The target is a polymer-forming cytoskeletal protein from an Erysipelotrichia bacterium.

Target sequence: MKEKDLFQSVNFESPFQSDNRRVLNNDDELTIIGSSTVIEGQENSKVICGGNIEIMGYIKGLVDVAGSADIYGTVDGLVNAEQLTAEKGSKINGDINCRANLSINGSDVVGNIKAKNAYVNANIKGNIESTNDLKIAGGSVIEGNITTGSISIESGAVIVGNLAVVKK

Starting minibinder: MKLEDFKYIINVRPKKVDGEEMAEIRVTFIDKKTGKRYKKSKDVPEGTTINVNEVVKELLDLL

Predicted structure:
């Protein structure tokens, strides 16, 4: 008879068995930065989230998210995340490093963007590097250079800069 | 044909032709009045700087 249910994560404590190298999965954690919240760090300060975050307020500093970042407010600084969604009306003034999927939906971004897959329906000032796929919706304005593994562009999009498709 | 009469989607994807790394530029034109779809494509070397407006007009002229 096989023991299937040794994955208990209820207590967020170290795993009982040392040969089971499980790290407590915190991808279910959600931090919410409310719309009236202002976080202003000094230069080189970090906001570190080991789970997921929703940012409705303002953050100045480096934002380092292990999981998903959903941004409604304003971030002044670098954002690192596994997944990132910039929601309508948001602003990001700084670079975006997204390890997997990036979706920018009606926000303003000033900074360079790295992602694996990216969807852009927004105005971007900066370069975009997507290692796999990039989709640009009509109405988007991209001012900067684009390098990607493949791209889809709807009519009405404006690209001011160089576009190159390079297999990784 | 006039570009203003069409919606269009541009797809650029990697393509290998006889061992050469290329990128296929494909434009799907959709007539705004009829909904008819037309596709044209061209291949360029991988890493070629692509002028989107120029390539769309070029491929439209081939319809």
């Amino acid at each position: 008879m096989k023991e299937k249910d040794l994955f208990q994560s209820v207590n967020f404590e170290s795993p009982f068995q040392s040969d089971n190298r499980r790290v407590l999965n915190n991808d279910d954690e959600l931090t919410i930065i409310g719309s009236s919240t202002v976080i202003e760090g000094q230069e080189n300060s970090k906001v570190i989230c080991g789970g997921n975050i929703e940012i409705m307020g303002y953050i100045k500093g480096l934002v380092d998210v292990a999981g998903s970042a959903d941004i409604y407010g304003t971030v002044d600084g670098l954002v690192n995340a596994e997944q990132l969604t910039a929601e309508k009306g948001s602003k990001i003034n700084g670079d975006i490093n997204c390890r997997a999927n990036l979706s920018i939906n009606g926000s303003d971004v000033v900074g360079n963007i790295k992602a694996k897959n990216a969807y852009v329906n927004a105005n971007i000032k900066g370069n975009i590097e997507s290692t796999n796929d990039l989709k640009i919706a009509g109405g988007s304005v991209i001012e900067g250079n684009i390098t990607t593994g493949s791209i889809s562009i709807e009519s009405g999009a404006v690209i001011v800069g160089n576009l190159a498709v390079v297999k990784k | 044909m006039k570009l203003e009469d069409f919606k269009y989607i541009i797809n650029v994807r990697p393509k290998k032709v006889d061992g050469e790394e290329m990128a296929e530029i494909r434009v799907t034109f959709i007539d705004k009045k009829t909904g008819k779809r037309y596709k044209k494509s061209k291949d360029v070397p991988e890493g070629t700087t692509i002028n989107v407006n120029e390539v769309v007009k070029e491929l439209l002229d081939l319809l």

Every structure and binding outcome here is computed, not measured.

Problem. Claim: the binder variant Y8W+V12A+E21D and its parent, the starting design, bind about equally. True or false?

Solution. False; the variant is predicted to bind far worse and is dropped. Binder Trp8 keeps Tyr8's backbone hydrogen bonds to target Ser155 and also rests against Ile153 and Glu154. Along the same binder strand, Ala12 loses valine's packing against target Ile151 and Val165, while Asp21 only grazes target Lys167. Lost hydrophobic contact may matter in this parent, but no mutation is isolated.

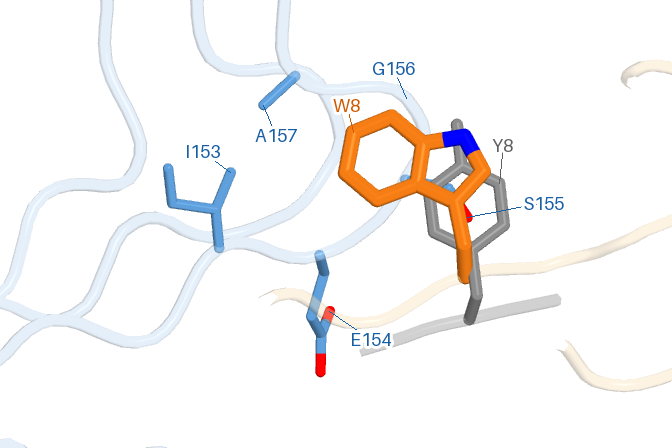
Y8W beside target Ile153, Glu154 and Ser155, with the old side chain gray, the new one orange and target residues blue. Throughout, dashed lines are the polar contacts of just the one model drawn; the discussion ignores those that don't recur across predictions.

Problem. Predict the consequence of I9L+I10F+P14L for target engagement.

Solution. Probably stronger engagement, so this design becomes the parent. On the binder's first strand, Leu9 now meets target Glu154, Phe10 reaches Leu163 as well as Ile153, and Leu14 covers Val165, Val166 and Lys167, where proline met only the lysine. Broader nonpolar contact plausibly explains the gain, with the credit shared.

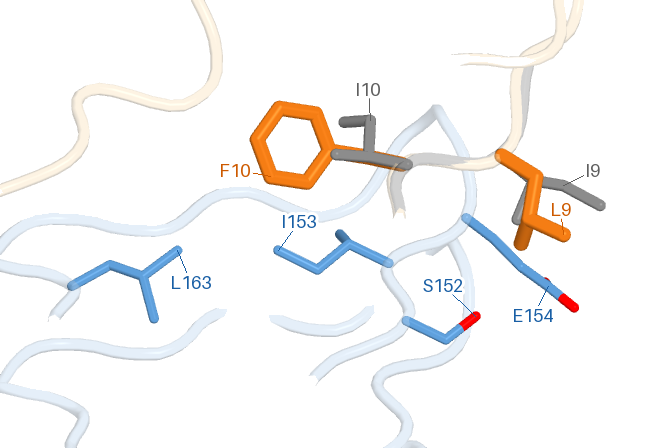
I10F and I9L beside target Ser152, Ile153, Glu154 and Leu163.

Problem. Choose one label for E4S+N11L+E21D: beneficial, detrimental, or neutral.

Solution. Detrimental, by prediction, and the parent stays. Binder Leu11 touches target Ser152 but cannot make asparagine's side-chain hydrogen bond. Asp21 gains a salt bridge to target Lys167, although the binder's like-charged Lys16 also comes close. Binder position 4 has no stable contact before or after. Either the lost bond or repulsion could contribute.

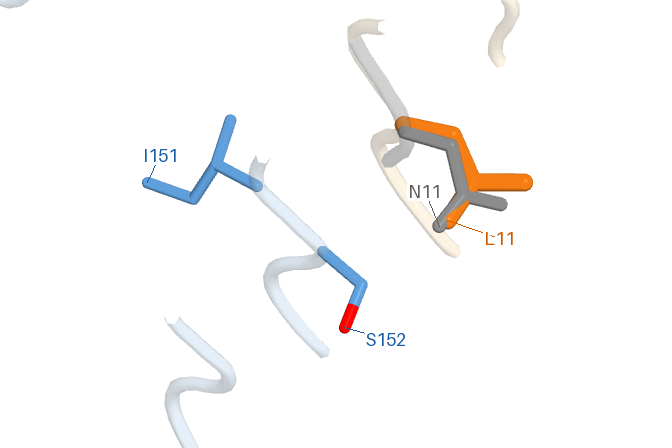
N11L beside target Ile151 and Ser152.

Problem. Does binding survive Y8W+N11L intact?

Solution. Yes, predicted binding is about the same, and the parent is kept. Binder Trp8 adds contact with target Ile153 and Glu154, while Leu11 again forfeits the hydrogen bond to Ser152. The effects may cancel, or both may be small.

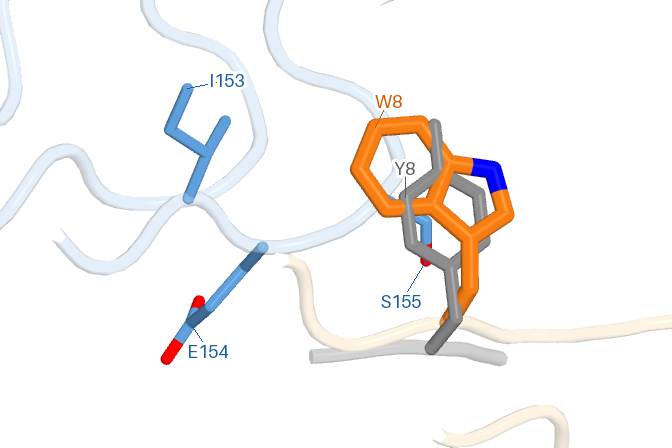
Y8W beside target Ile153, Glu154 and Ser155.

Problem. What's the binding outcome of L9P+F10Q+R13V?

Solution. A large predicted reduction, so none is kept. Binder Pro9 only skims target Glu154, polar Gln10 loses phenylalanine's contact with Leu163, and position 13 stays marginal near Ser150. The binder shifts, and its Tyr8 loses backbone pairing with target Ser155. Proline lacks an amide hydrogen and suits strands poorly, so strand distortion may compound the lost packing.

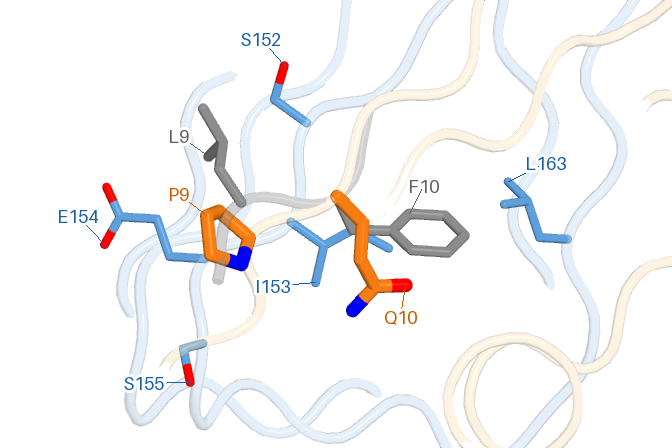
F10Q and L9P beside target Ile153, Glu154, Ser155 and Leu163.

Problem. Is the Y8W+L14P variant worth pursuing for binding?

Solution. No, it is predicted to bind worse. Binder Trp8 again spreads over target Ile153 and Glu154, but Pro14 gives up leucine's hold on Val165, Val166 and Lys167 for glancing contacts. Since Trp8 is tolerated alongside Leu11, the loss at position 14 is the likelier cause.

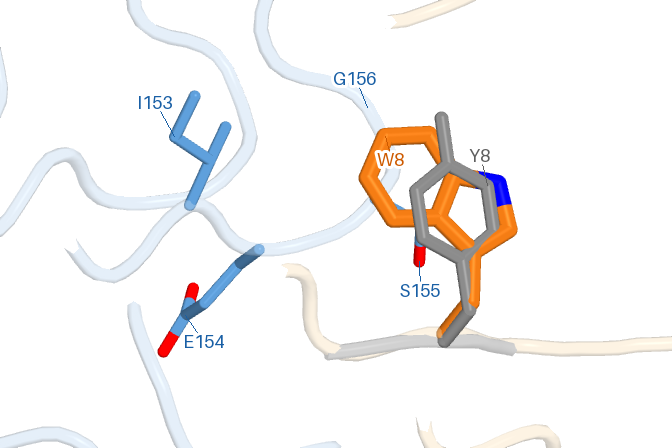
Y8W beside target Ile153, Glu154 and Ser155, with the old binder overlaid on the new pose.

Problem. Claim: the Y8W+T49Q variant and the parent bind about equally. True or false?

Solution. False; the variant is predicted to bind better and becomes the parent. The larger ring of binder Trp8 adds target Ile153 and Glu154 while its backbone stays bonded to Ser155. In a binder loop, Gln49 lies against target Asn162 just as threonine does, and binder Glu21 gains a salt bridge to Lys167. Earlier Trp8 designs show no gain, so the credit goes to the pair.

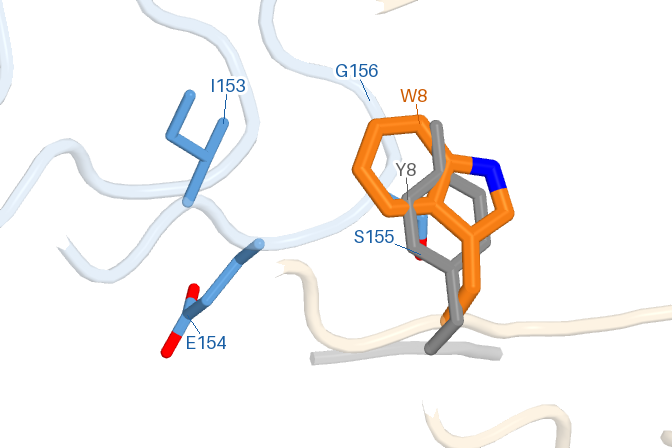
Y8W beside target Ile153, Glu154, Ser155 and Gly156.

Problem. Predict the consequence of L9T+L14D+V52I for target engagement.

Solution. Probably much weaker engagement, and the design is discarded. The binder cannot be placed reliably, so its new contacts are unknown. In the parent, Leu9 meets target Glu154, Leu14 covers Val165 through Lys167, and the helix residue Val52 meets Ile153 and Leu163. A charged aspartate beside two target valines is a reasonable suspect, though unproven.

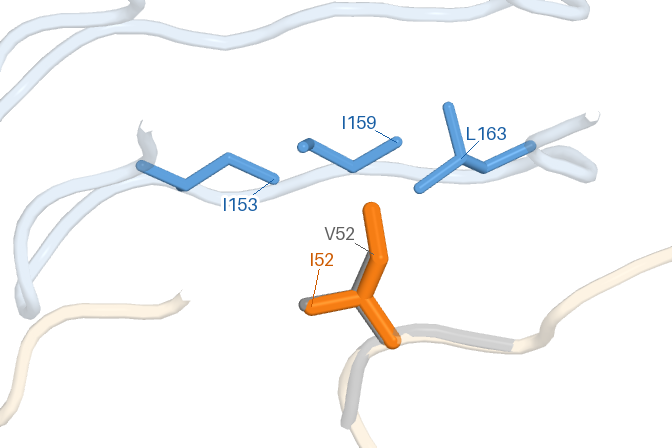
V52I with target Ile153, Ile159 and Leu163.

Problem. Choose one label for V12A+E21D+T48S: beneficial, detrimental, or neutral.

Solution. Beneficial in the model, making this the parent. Binder Ala12 loses valine's packing but keeps its backbone bond to target Ile151. Binder Phe10 now reaches that isoleucine, and Ala23 meets target Val165. Asp21 adds packing to its salt bridge with target Lys167, despite binder Lys16 drawing near, while Ser48 stays peripheral.

V12A and E21D also appear in the first design, which fares far worse. Perhaps Phe10 and Leu14, absent there, cover the surface that alanine vacates, although other differences could matter too.

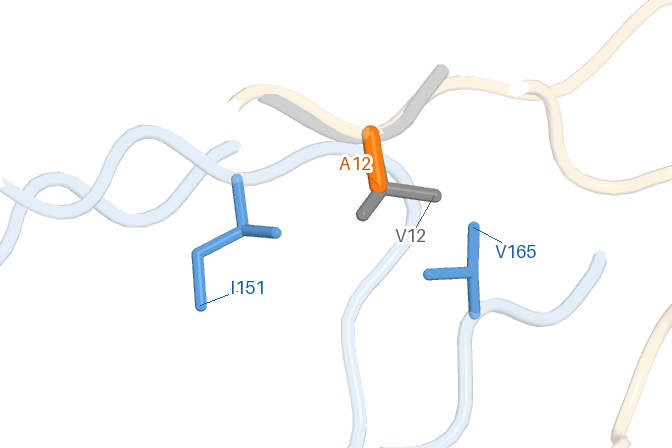
V12A beside target Ile151 and Val165, with the old binder overlaid on the new pose.

Problem. Does binding survive A23L+E46Q intact?

Solution. No, predicted binding weakens sharply, and the parent stands. Leu23, on the binder's second strand, still meets target Val165. In the binder loop, Gln46 loses glutamate's packing against target Val166 and Lys167 and its hydrogen bond to the lysine's backbone. Binder Gly47 also loses its backbone bond to Val165. The bulkier leucine may push the loop away, or glutamine may anchor it poorly.

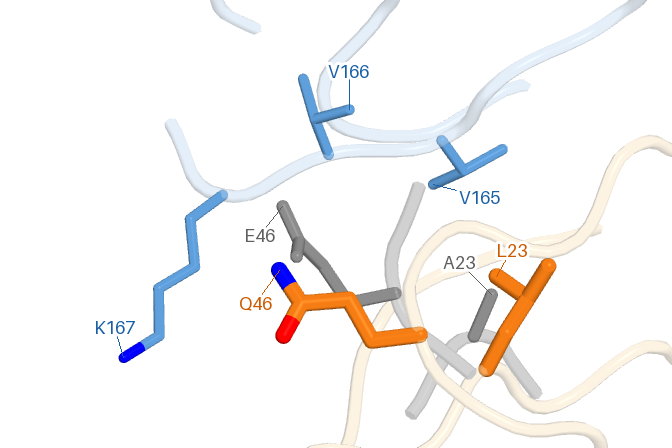
E46Q and A23L beside target Val165, Val166 and Lys167.

Problem. What's the binding outcome of R13Y+A23L?

Solution. A large reduction is predicted, and neither mutation is kept. Binder Tyr13 loses arginine's faint contacts around target Ser150. Leu23 touches target Val165, but binder Leu14 no longer does. Two steep losses now share A23L, which suggests crowding near that valine.

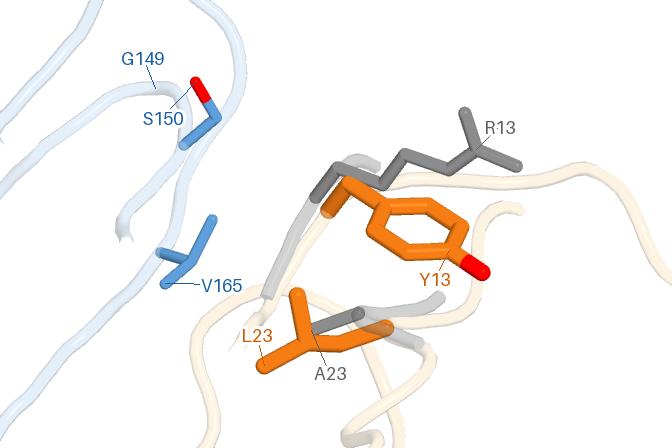
R13Y and A23L beside target Gly149, Ser150 and Val165.

Problem. Is the L14P+R37I variant worth pursuing for binding?

Solution. Not for binding; the prediction is essentially unchanged, as is the parent. Binder position 37 makes no stable target contact. Pro14 loses target Val166 but this time packs against Gly149, Val165 and Lys167. That retained contact may explain why proline is tolerated in this parent.

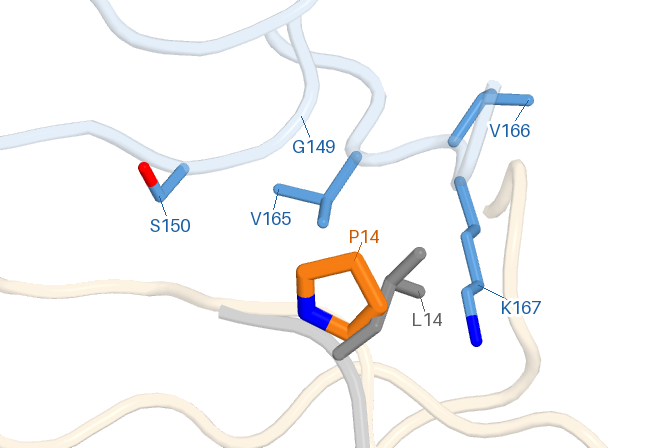
L14P beside target Gly149, Val165, Val166 and Lys167.

Problem. Claim: the K7D+A23V variant and the parent bind about equally. True or false?

Solution. True, about equally in the model, so the parent remains. Binder position 7 only brushes target Ser155 with either charge. Val23 preserves alanine's contact with target Val165, suggesting room for valine even if leucine is too long.

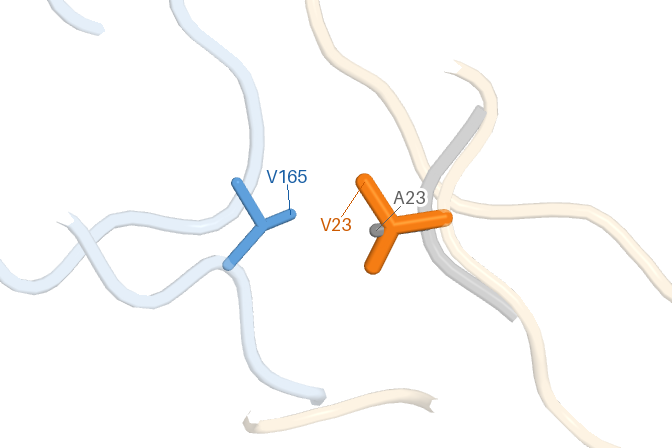
A23V beside target Val165.

Problem. Predict the consequence of R37Y+E46L+I50F for target engagement.

Solution. Probably weaker engagement, so the design is set aside. Binder Leu46 lies across target Val165 through Lys167 without glutamate's hydrogen bond, and binder Leu14 loses those same residues, as if the leucines compete. Phe50 retains isoleucine's backbone bond and packing with target Leu163, and binder Tyr37 stays off the interface.

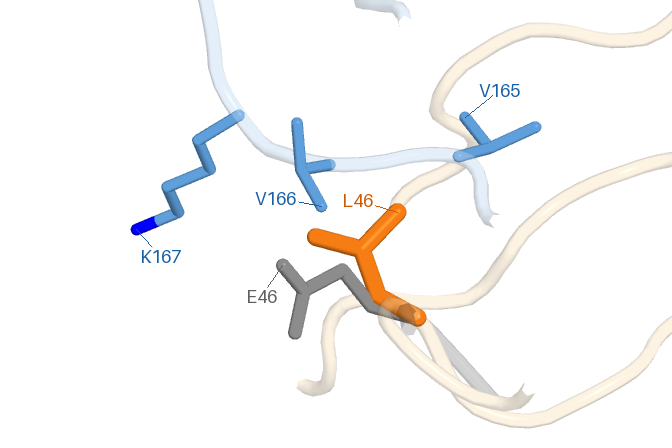
E46L beside target Val165, Val166 and Lys167.

Problem. Choose one label for N11Y+A12F: beneficial, detrimental, or neutral.

Solution. Strongly detrimental, by prediction, and neither is adopted. Binder Tyr11 trades the hydrogen bond to target Ser152 for packing. Phe12 adds contact with target Ser150, Ile151, Leu163 and Val165, while binder Gln49 loses Asn162. More contact need not mean a better fit: the ring may be too bulky for this position.

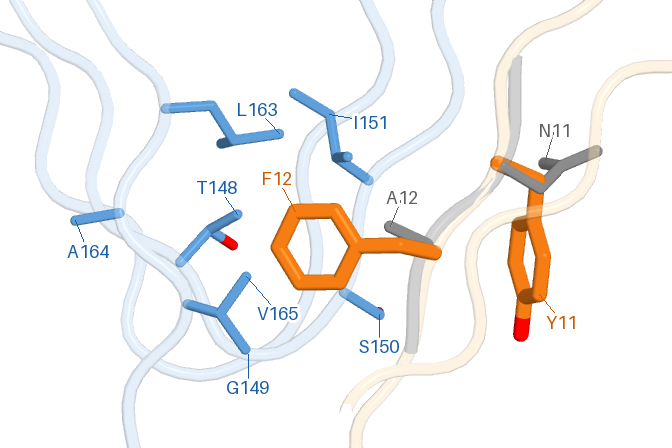
A12F and N11Y with target Ser150, Ile151, Leu163 and Val165.

Problem. Does binding survive K7R+F10L+N11Y intact?

Solution. Yes, it is predicted to hold about level, and the parent stays. Binder Arg7 remains marginal, and Leu10 keeps target Ile153 while losing Ile151 and Leu163. The contacts do not explain why that costs so little. Binder Tyr11 is tolerated here, which points to Phe12 as the previous design's main liability.

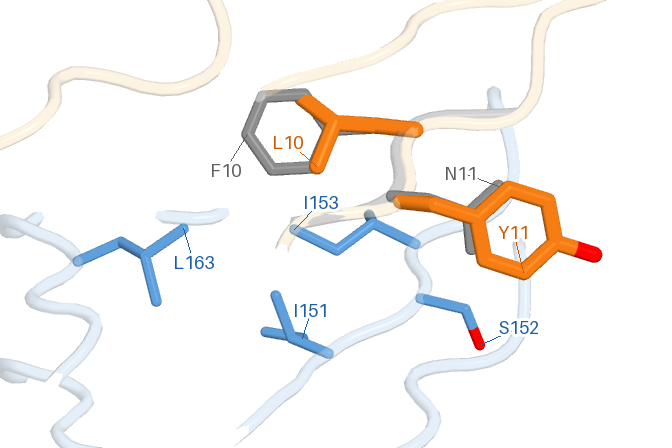
F10L and N11Y beside target Ile151, Ser152, Ile153 and Leu163.

Problem. What's the binding outcome of N11H+G35F+E46D?

Solution. A predicted reduction, so the parent is retained. Binder His11 touches target Ser152 without the hydrogen bond, and position 35 stays off the interface. Binder Asp46 keeps its charge but loses the packing against target Val166 and Lys167 and the bond to the lysine's backbone. Aspartate is probably too short to reach.

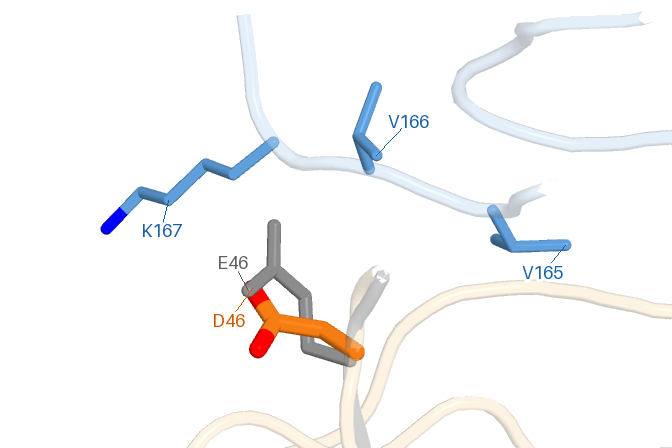
E46D beside target Val165, Val166 and Lys167.

The best design carries Y8W+I9L+I10F+V12A+P14L+E21D+T48S+T49Q. It is predicted to bind far better than the start, with a confidently modelled interface.

Final sequence: MKLEDFKWLFNARLKKVDGEDMAEIRVTFIDKKTGKRYKKSKDVPEGSQINVNEVVKELLDLL

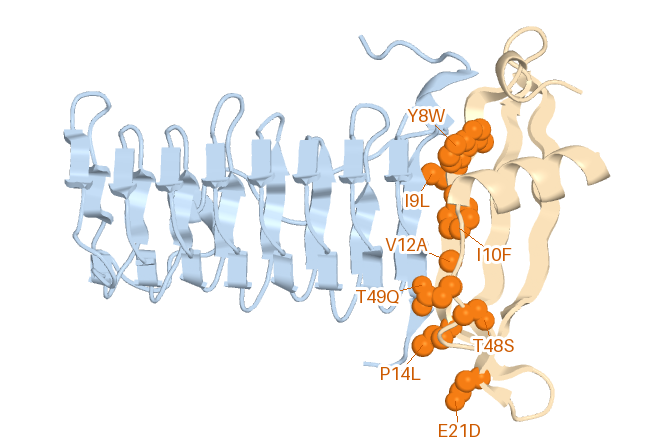
The final complex, with the target pale blue, the binder pale orange and side chains that differ from the start as orange spheres.

The predictions favor a binder that pairs its backbone with two stretches of the target. Binder positions 8, 10 and 12 bond to target Ser155, Ile153 and Ile151, while loop residues Gly47 and Ile50 bond to target Val165 and Leu163.

Around that frame, they favor nonpolar binder side chains: tryptophan at 8, leucine at 9 and 14, phenylalanine or leucine at 10, and valine at 52. Small residues suit the apparently tight spots, with alanine at 12 once its neighbors supply the packing, and alanine or valine at 23. Near target Lys167, they favor an acidic binder residue at 21 and glutamate at 46. The best design also sets its Gln49 against target Asn162, while binder positions 7, 11 and 37 appear more forgiving.

The predictions argue against a bulky ring at 12, leucine at 23, proline at 9, glutamine at 10, aspartate at 14, and replacing binder Glu46. Each warning is inferred from mutations made in combination, and as V12A and L14P show, the same mutation can fare differently with different neighbors.